The target was a bacterial HxlR family transcriptional regulator.

Target sequence: MTGKEEAMPSKTDRAGERPGAGCPIRGVLDRIGDQWSLLTLEALETEKKRFNELLREIGDISKQMLSKTLRHLEQDGYIRRTVYPEVPPRVEYELTELGRSFLIPMKALVGWAEQNHSEIIRSRLRHETE

Starting antibody Fv, numbered sequentially along each chain: VH: EVQLVQSGAEVKKPGESLKISCKGSGYRVDDAWFGWVRQMPGKGLEWMGDIFPAFSIITYSEKFKVQVTISADKSISTAYLQWSSLKASDTAMYYCARMSDDDDGDWGDPFYYWGQGTLVTVSS VL: DIVMTQTPLSLSVTPGQPASISCRSSQSLVNEFGDTNLHWYLQKPGQSPQLLIYKVSNRFSGVPDRFSGSGSGTDFTLKISRVEAEDVGVYYCSQYLDDSLTFGQGTKVEIK

A model of the two together, with the target as the first chain:
Amino acid sequence: MTGKEEAMPSKTDRAGERPGAGCPIRGVLDRIGDQWSLLTLEALETEKKRFNELLREIGDISKQMLSKTLRHLEQDGYIRRTVYPEVPPRVEYELTELGRSFLIPMKALVGWAEQNHSEIIRSRLRHETE
Amino acid sequence: EVQLVQSGAEVKKPGESLKISCKGSGYRVDDAWFGWVRQMPGKGLEWMGDIFPAFSIITYSEKFKVQVTISADKSISTAYLQWSSLKASDTAMYYCARMSDDDDGDWGDPFYYWGQGTLVTVSS
Amino acid sequence: DIVMTQTPLSLSVTPGQPASISCRSSQSLVNEFGDTNLHWYLQKPGQSPQLLIYKVSNRFSGVPDRFSGSGSGTDFTLKISRVEAEDVGVYYCSQYLDDSLTFGQGTKVEIK
């Protein structure tokens, strides 16, 4: 028997929060802050796709990073992975209802960022000269 | 039946250019990655890179990325390996090989099928 | 790049006897999915390489059951339970992690 933390719960309450209550916003913010997650969800918005289609559409993502991103999105319930028993297997990815609903607020945030990027840069430059 | 047919042997001089080809056919050829593998005389196998022709997605080995160009013509299911200026040290057998997979998110499938090889001889 | 080291580099085997080839990687080959993309190829004299074993232990179609693969992490083994004349050639292990594929140096197997 390994000497794992059998004496203490592996899950402890965080400071400043009710015991046992999670922070739902932090998990979501982790996905929002992950550009590959957003790009992958956007690529799946109109239809289900295979790995190489996603790799091409996203572009500068490595194969390993796309694999990691897909695993995380599937674990969080935002996408569904369907395996067809061929040789070699054919696998398709698609948004779940949860993933589709999540994409709505993410796109709104991206849209705001795109509309305001130039103003943010101009403000940043003004502060550098002061 | 999956087949990979490579272009014929080449005898070249240093400084000449060369483009060799690998034509794929058979089951799901349009869903396949094609890799290039070099084998110098009496030596082992060296991966040079791979390409997914449908979208021209290319991965190069760091060793070879400035030495060769990998390309494809998806309309004829053909991958290419190209040198702008051959050196005697480019004398080798060059295999194309097919890794078929795009999908399980667990990238790194083997080369399931291999071409017959193209012998390139660069003599000074 | 991940270095793949095979031992021995050459092996002479009496027909019908077992053979064992080791492949060791410079770092773990286990990926984030818990899978290990370690493969074995045979190149018979004058021929192209052919796949024998994929993902450590899975025999490719048409490969006789006298071939088996095992191992984990950094240490892998290909075994031939009874070497036959048609098994002569050079055996290579390979891995494909982090968008970089590397082969071992090869192990030449011959019949004495």
């Amino acid at each position: 028997m390994t000497g794992k933390e059998e004496a203490m719960p592996s899950k402890t309450d965080r400071a400043g929060e009710r015991p046992g209550a999670g922070c739902p916003i932090r998990g979501v913010l982790d996905r929002i802050g992950d550009q590959w997650s957003l790009l992958t969800l956007e690529a799946l918005e109109t239809e289900k796709k295979r790995f190489n289609e996603l790799l091409r559409e996203i572009g500068d993502i490595s194969k390993q990073m796309l694999s990691k991103t897909l695993r995380h999105l599937e674990q969080d319930g935002y996408i569904r992975r369907t395996v067809y028993p061929e040789v070699p297997p054919r696998v398709e990815y698609e948004l779940t209802e949860l993933g589709r609903s999540f994409l709505i607020p993410m796109k709104a945030l991206v849209g705001w960022a795109e509309q305001n990027h130039s103003e943010i840069i101009r403000s940043r430059l003004r502060h550098e000269t002061e | 039946e999956v087949q990979l047919v490579q272009s014929g042997a080449e005898v070249k001089k240093p400084g000449e250019s060369l483009k060799i080809s690998c034509k794929g056919s058979g089951y799901r050829v349009d869903d396949a990655w094609f890799g290039w593998v070099r084998q110098m005389p009496g030596k082992g196998l060296e991966w040079m890179g791979d390409i997914f022709p449908a979208f021209s997605i290319i991965t190069y080995s760091e060793k070879f990325k400035v030495q060769v160009t990998i390309s494809a013509d998806k309309s004829i299911s053909t991958a290419y390996l190209q040198w702008s200026s051959l050196k005697a040290s480019d004398t080798a057998m060059y295999y194309c090989a097919r890794m078929s997979d795009d999908d399980d998110g667990d990238w790194g499938d083997p080369f399931y099928y291999w071409g017959q090889g193209t012998l390139v001889t660069v003599s000074s | 790049d991940i270095v793949m080291t095979q031992t021995p580099l050459s092996l002479s085997v009496t027909p019908g006897q077992p053979a064992s080839i080791s492949c060791r990687s410079s770092q773990s080959l286990v990926n984030e999915f818990g899978d290990t993309n370690l493969h074995w190829y045979l190149q018979k004299p004058g021929q192209s390489p052919q796949l024998l074993i994929y993902k450590v232990s899975n025999r490719f179609s048409g490969v006789p059951d006298r071939f088996s693969g095992s191992g984990s992490g950094t240490d892998f083994t290909l075994k031939i339970s009874r070497v036959e004349a048609e098994d002569v050639g050079v055996y290579y292990c390979s891995q494909y992690l982090d968008d970089s594929l590397t082969f071992g140096q090869g192990t030449k197997v011959e019949i004495k």

All structures and effects on binding were predicted computationally rather than measured.

## Variant 1: heavy-chain D101→E

The heavy-chain substitution D101→E, in CDR-H3, left predicted affinity essentially unchanged. D101 had only grazed target N52, P88 and P89, and the longer glutamate made no consistent contact with the target. The exchange preserved the charge at a position that appeared to contribute little in this pose. The starting design remained the incumbent.

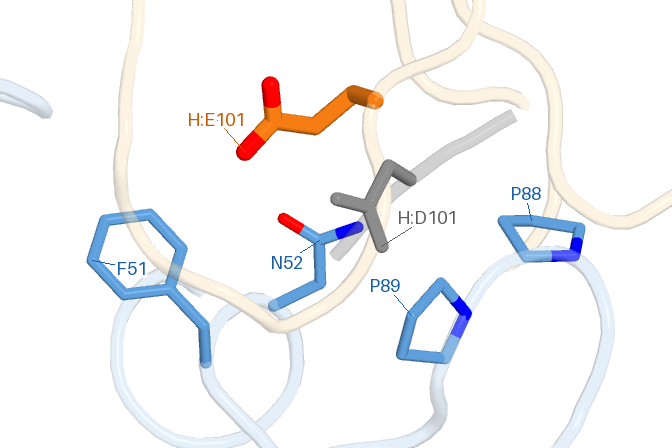
Heavy-chain D101→E, with the old side chain in gray, the new one in orange, and target F51, N52, P88 and P89 in blue. Only one of the repeated predictions is pictured each time, with dashes for its possible hydrogen bonds; the description keeps to bonds found in a majority of the models.

## Variant 2: heavy-chain F55→D and D104→M

With heavy-chain F55→D in CDR-H2 and D104→M in CDR-H3, computed binding went down. F55 had rested against target N52, E53 and R56, while D104 had hydrogen-bonded through its backbone to target R81. The variant could not be placed reliably on the target, so its contacts were unknown. Trading an aromatic ring for a small acid near target E53 may have been unfavorable, but the effects of the substitutions could not be separated. Neither was kept.

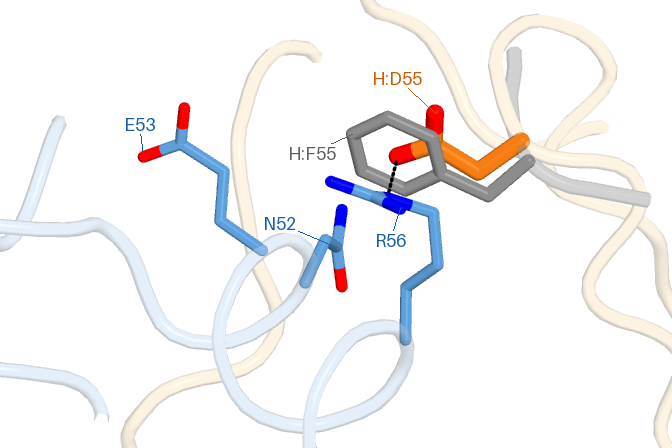
Heavy-chain F55→D beside target N52, E53 and R56.

## Variant 3: heavy-chain F52→R and I57→V

A variant combining heavy-chain F52→R and I57→V, both in CDR-H2, was expected to be a weaker binder and was set aside. In the incumbent, F52 lay against target N52, and I57 against target L55 and R56. No dependable binding geometry emerged for the variant. Introducing a charge and shortening a branched side chain could each have disturbed the hydrophobic cover over this target helix.

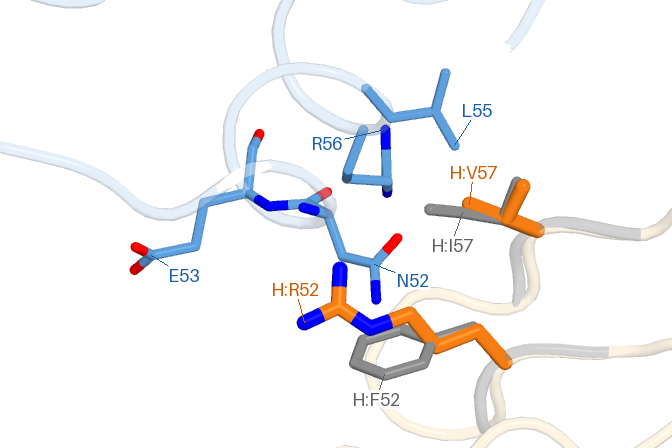
Heavy-chain F52→R and I57→V, superposed on the incumbent's pose, with target N52, E53, L55 and R56.

## Variant 4: light-chain F33→E

Predicted affinity fell with light-chain F33→E in CDR-L1, and the incumbent was retained. The phenylalanine had packed against target R71. Although glutamate could in principle pair with that arginine, the modelled complex was too uncertain to assign contacts. Arginine offers a flat guanidinium group and an aliphatic stem as well as a charge, and the result suggested that a ring suited this site better than an acid.

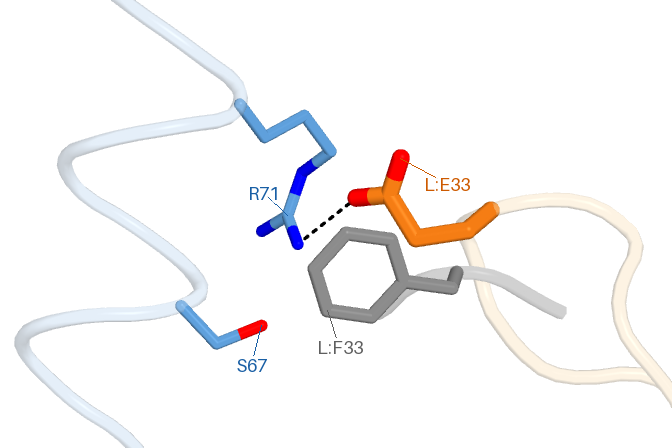
Light-chain F33→E with target S67 and R71.

## Variant 5: heavy-chain F55→P

Heavy-chain F55→P made no appreciable difference to computed binding. Whereas phenylalanine had contacted target N52, E53 and R56, proline sat against R56 and G59 in a shifted pose. Heavy-chain D31 gained a backbone hydrogen bond to target N52 and a salt bridge to R56, but also approached the like-charged E53. Heavy-chain I57 lost its packing against target R56, and heavy-chain D103 its salt bridge to target R50. These changes may have roughly cancelled, and the proline was not carried forward.

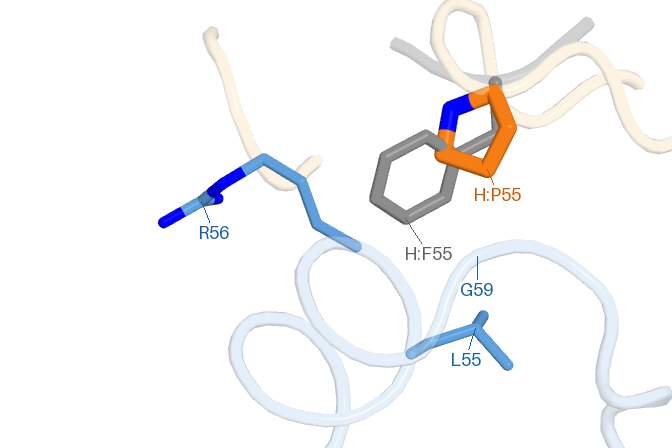
Heavy-chain F55→P with target L55, R56 and G59, the previous binder superposed on the new pose.

## Variant 6: heavy-chain F55→R

Heavy-chain F55→R produced a large rise in predicted affinity and became the incumbent. In place of the ring's contacts with target N52, E53 and R56, arginine hydrogen-bonded to the backbone of target L55, I58 and I61 and lay along R56, G59 and D60. Backbone carbonyls are often exposed where a helix runs out into a loop, and a long, positively charged donor is well suited to reach them. This probably accounted for the gain.

The pose also shifted. Heavy-chain Y27 gained a hydrogen bond to target R50, and heavy-chain R28 settled against target R50 and E53. The salt bridges from heavy-chain D50 to target K63 and from heavy-chain D103 to target R50 were lost, as was the packing of heavy-chain I57 against target R56.

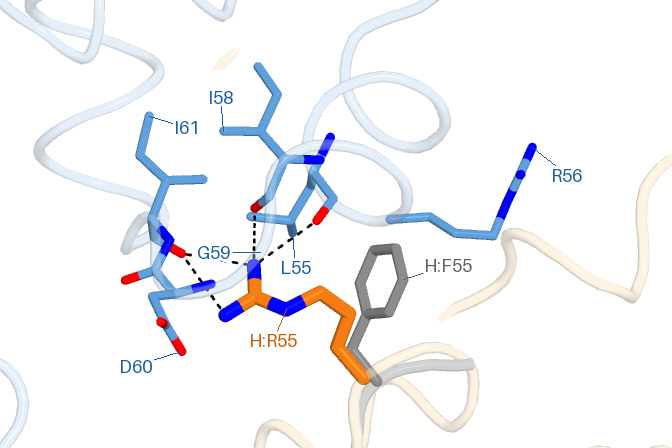
Heavy-chain F55→R with target L55, R56 and I58 through I61, the previous binder superposed on the new pose.

## Variant 7: heavy-chain F52→K

Computed binding went down sharply when heavy-chain F52→K was added, so the incumbent stood. F52 had by now been covering target N52, L55 and R56, and with lysine in its place no credible pose was obtained. This single substitution pointed to the importance of the phenylalanine, presumably because a flexible, charged chain could not reproduce its broad contact with the helix.

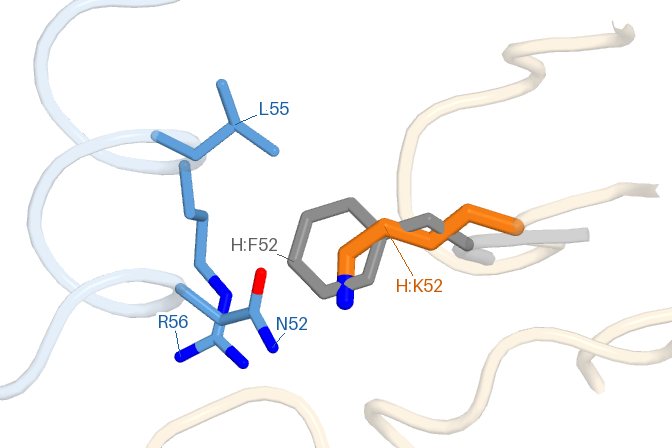
Heavy-chain F52→K beside target N52, L55 and R56.

## Variant 8: heavy-chain D101→G and D106→P

The CDR-H3 pair of heavy-chain D101→G and D106→P was expected to give a stronger binder, and both joined R55 in the new incumbent. In the preceding design, D101 had formed a salt bridge to target R50 and a backbone hydrogen bond to N52, whereas glycine only brushed target F51 and N52. D106 had lacked a stable contact, but proline packed against target K63.

Elsewhere, hydrogen bonds appeared from heavy-chain W33, R55 and T59 to target N52, the G59 backbone and K63, respectively. Heavy-chain R28 and D31 lost contacts with target E53. Glycine permits unusual backbone angles and proline restricts them, so the pair may have reshaped this very acidic loop while reducing its charge. Neither substitution could be credited alone.

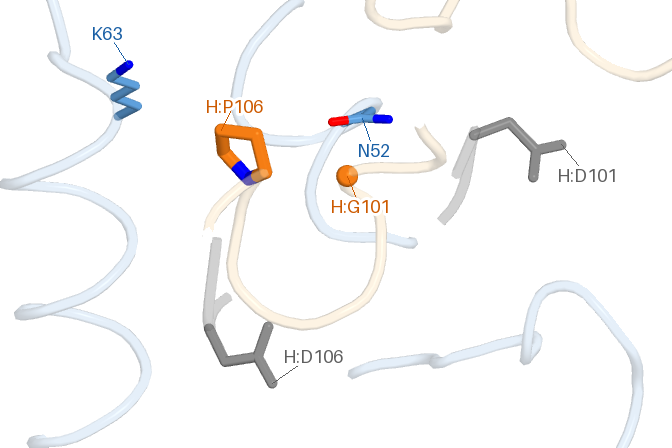
Heavy-chain D101→G and D106→P with target N52 and K63, the previous binder superposed on the new pose.

## Variant 9: heavy-chain F52→I and light-chain F33→I

Combining heavy-chain F52→I with light-chain F33→I caused a steep fall in predicted affinity, and both were discarded. The heavy-chain ring had contacted target N52, L55 and R56, and the light-chain ring target R71. The variant's orientation on the target was unresolved. Isoleucine is hydrophobic but lacks a flat face, so shape may have mattered at one or both sites.

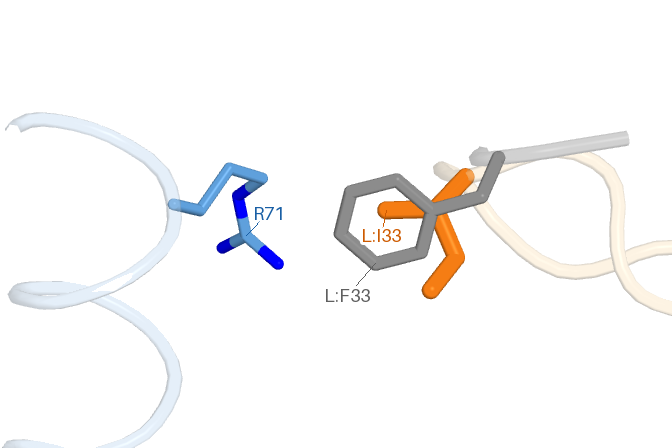
Light-chain F33→I, superposed on the incumbent's pose, with target R71.

## Variant 10: heavy-chain F34→Y

Computed binding held about level after heavy-chain F34→Y in CDR-H1. Neither residue engaged the target in a sustained way, consistent with an added hydroxyl having little effect on the interface. The incumbent kept F34.

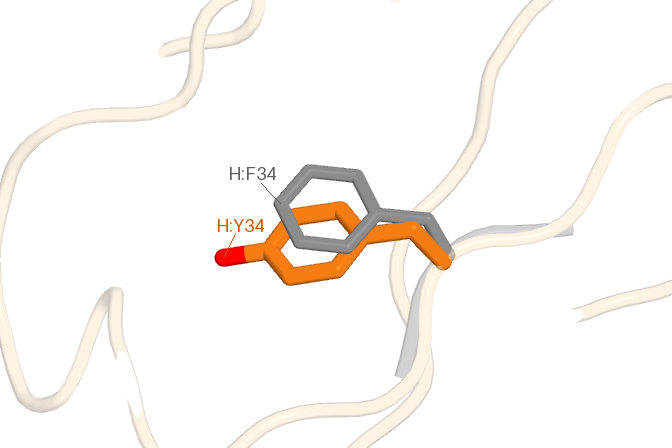
Heavy-chain F34→Y, with no target residue near enough to be drawn.

## Variant 11: heavy-chain D50→Y and S100→L

Heavy-chain D50→Y in CDR-H2 and S100→L in CDR-H3 were together expected to yield a much weaker binder and were not adopted. D50 had made only marginal contact with target K63, to which tyrosine formed a hydrogen bond. S100 had hydrogen-bonded through its backbone to target N52, whereas leucine leaned on target P88.

Heavy-chain R55 gained packing against target D60 but lost its bond to the G59 backbone. Heavy-chain D102 lost its hydrogen bonds to the backbone and side chain of target N52. The new contacts apparently did not compensate for damage to this polar network, although either substitution could have been responsible.

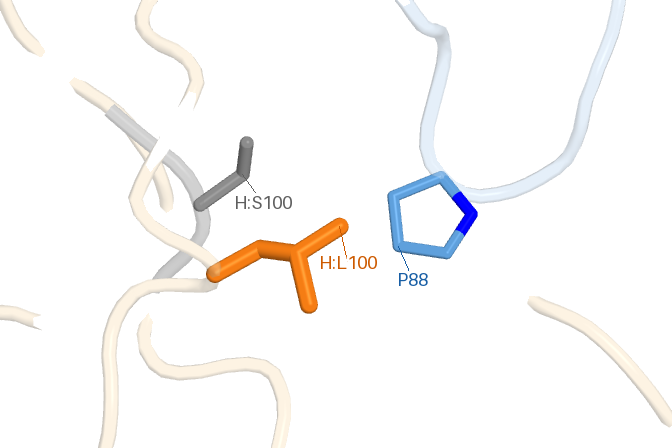
Heavy-chain S100→L beside target P88.

## Variant 12: heavy-chain F52→Q and D102→T

Predicted affinity fell far below the incumbent's with heavy-chain F52→Q and D102→T, and neither was retained. F52 had covered target N52, L55 and R56. D102, in CDR-H3, had fitted against target R50 and N52, forming a salt bridge with the former and hydrogen bonds with the latter. No trustworthy complex was obtained for the variant. Loss of the ring, the carboxylate or both plausibly undermined recognition around target N52.

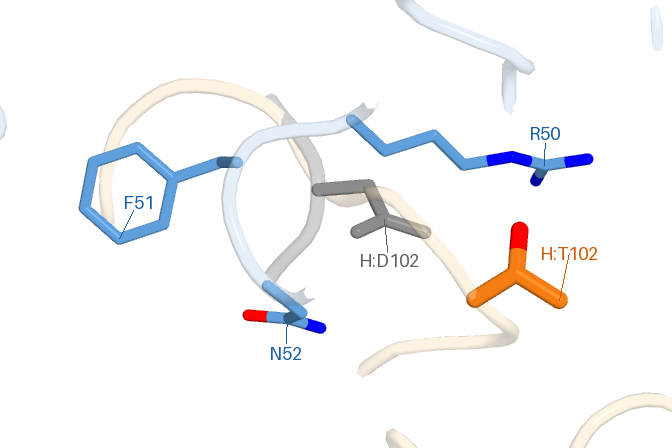
Heavy-chain D102→T, superposed on the incumbent's pose, with target R50, F51 and N52.

## Variant 13: light-chain F33→Y

The light-chain F33→Y variant was expected to bind about as well as the incumbent and did not replace it. Phenylalanine had rested on target R71, while tyrosine rested on target R81. The ring thus exchanged one arginine partner for another, which may explain why tyrosine was tolerated where glutamate had not been.

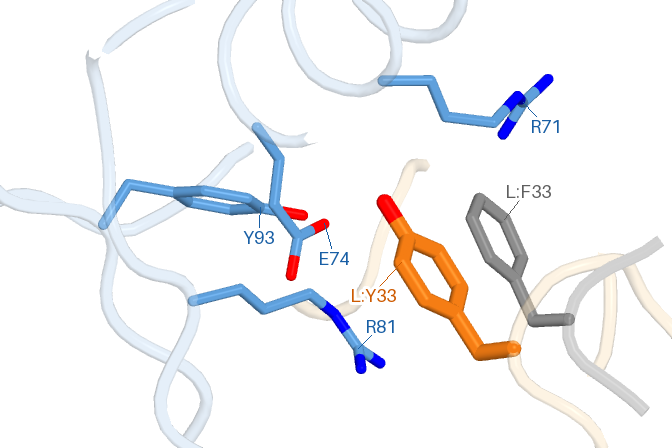
Light-chain F33→Y with target R71, E74, R81 and Y93.

## Variant 14: heavy-chain R55→L

With heavy-chain R55→L, computed binding went down, and arginine was kept. Leucine packed against target L55 and R56 but could not supply the side-chain hydrogen bonds to the backbone of L55, G59 and I61. Heavy-chain D102 also lost its packing against target N52 and its bond to that residue's backbone, while light-chain S61 replaced light-chain Y54 against target V87. The result supported the inference that arginine contributed more than packing alone.

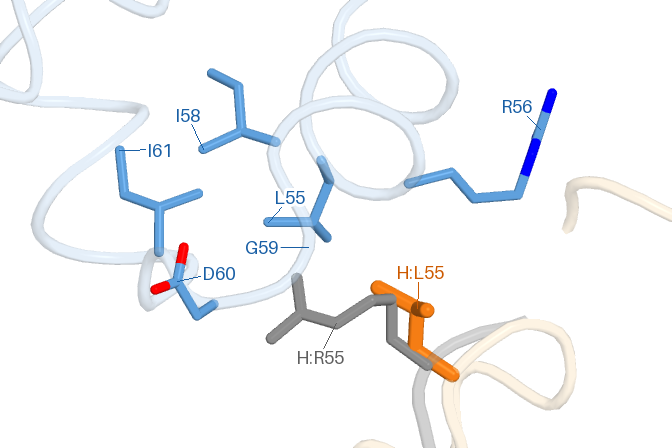
Heavy-chain R55→L with target L55, R56 and I58 through I61.

## Final design and target preferences

The best design overall was variant 8, which carried heavy-chain F55→R, D101→G and D106→P with an unchanged light chain. It was expected to be a much stronger binder than the starting Fv, and its interface was modelled with confidence.

Final sequence: VH: EVQLVQSGAEVKKPGESLKISCKGSGYRVDDAWFGWVRQMPGKGLEWMGDIFPARSIITYSEKFKVQVTISADKSISTAYLQWSSLKASDTAMYYCARMSGDDDGPWGDPFYYWGQGTLVTVSS VL: DIVMTQTPLSLSVTPGQPASISCRSSQSLVNEFGDTNLHWYLQKPGQSPQLLIYKVSNRFSGVPDRFSGSGSGTDFTLKISRVEAEDVGVYYCSQYLDDSLTFGQGTKVEIK

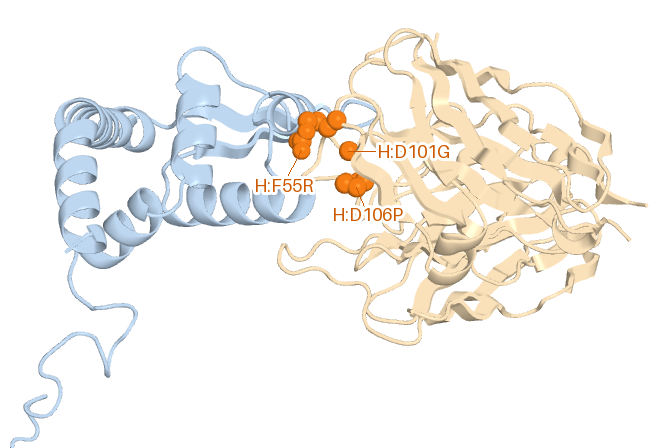
The final complex, with the target in pale blue, the binder in pale orange and the side chains that differ from the start as orange spheres.

The predictions favored an interface centered on target R50 through K63. The clearest preferences were for arginine at heavy-chain position 55, donating hydrogen bonds to the target backbone where the helix ended, and for phenylalanine at heavy-chain position 52, covering target N52, L55 and R56. In CDR-H3, heavy-chain G101 and P106 were favored as a pair. The small S100 and acidic D102 of that loop appeared to suit target N52 and R50, although both were changed only alongside other residues. Heavy-chain W33 and W107 packed against target K63 but were never varied. At light-chain position 33, the predictions favored an aromatic ring, either phenylalanine or tyrosine, against a target arginine.

The predictions argued against replacing heavy-chain F52, since every variant that did so fared worse, though only lysine was tested alone. They also disfavored exchanging heavy-chain R55 for leucine, placing an acid at light-chain position 33, and enlarging heavy-chain positions 50 and 100 together. Overall, aromatic packing and hydrogen bonds to target N52 and the nearby backbone appeared to be better guides to computed binding than simply matching the target's basic residues with acids.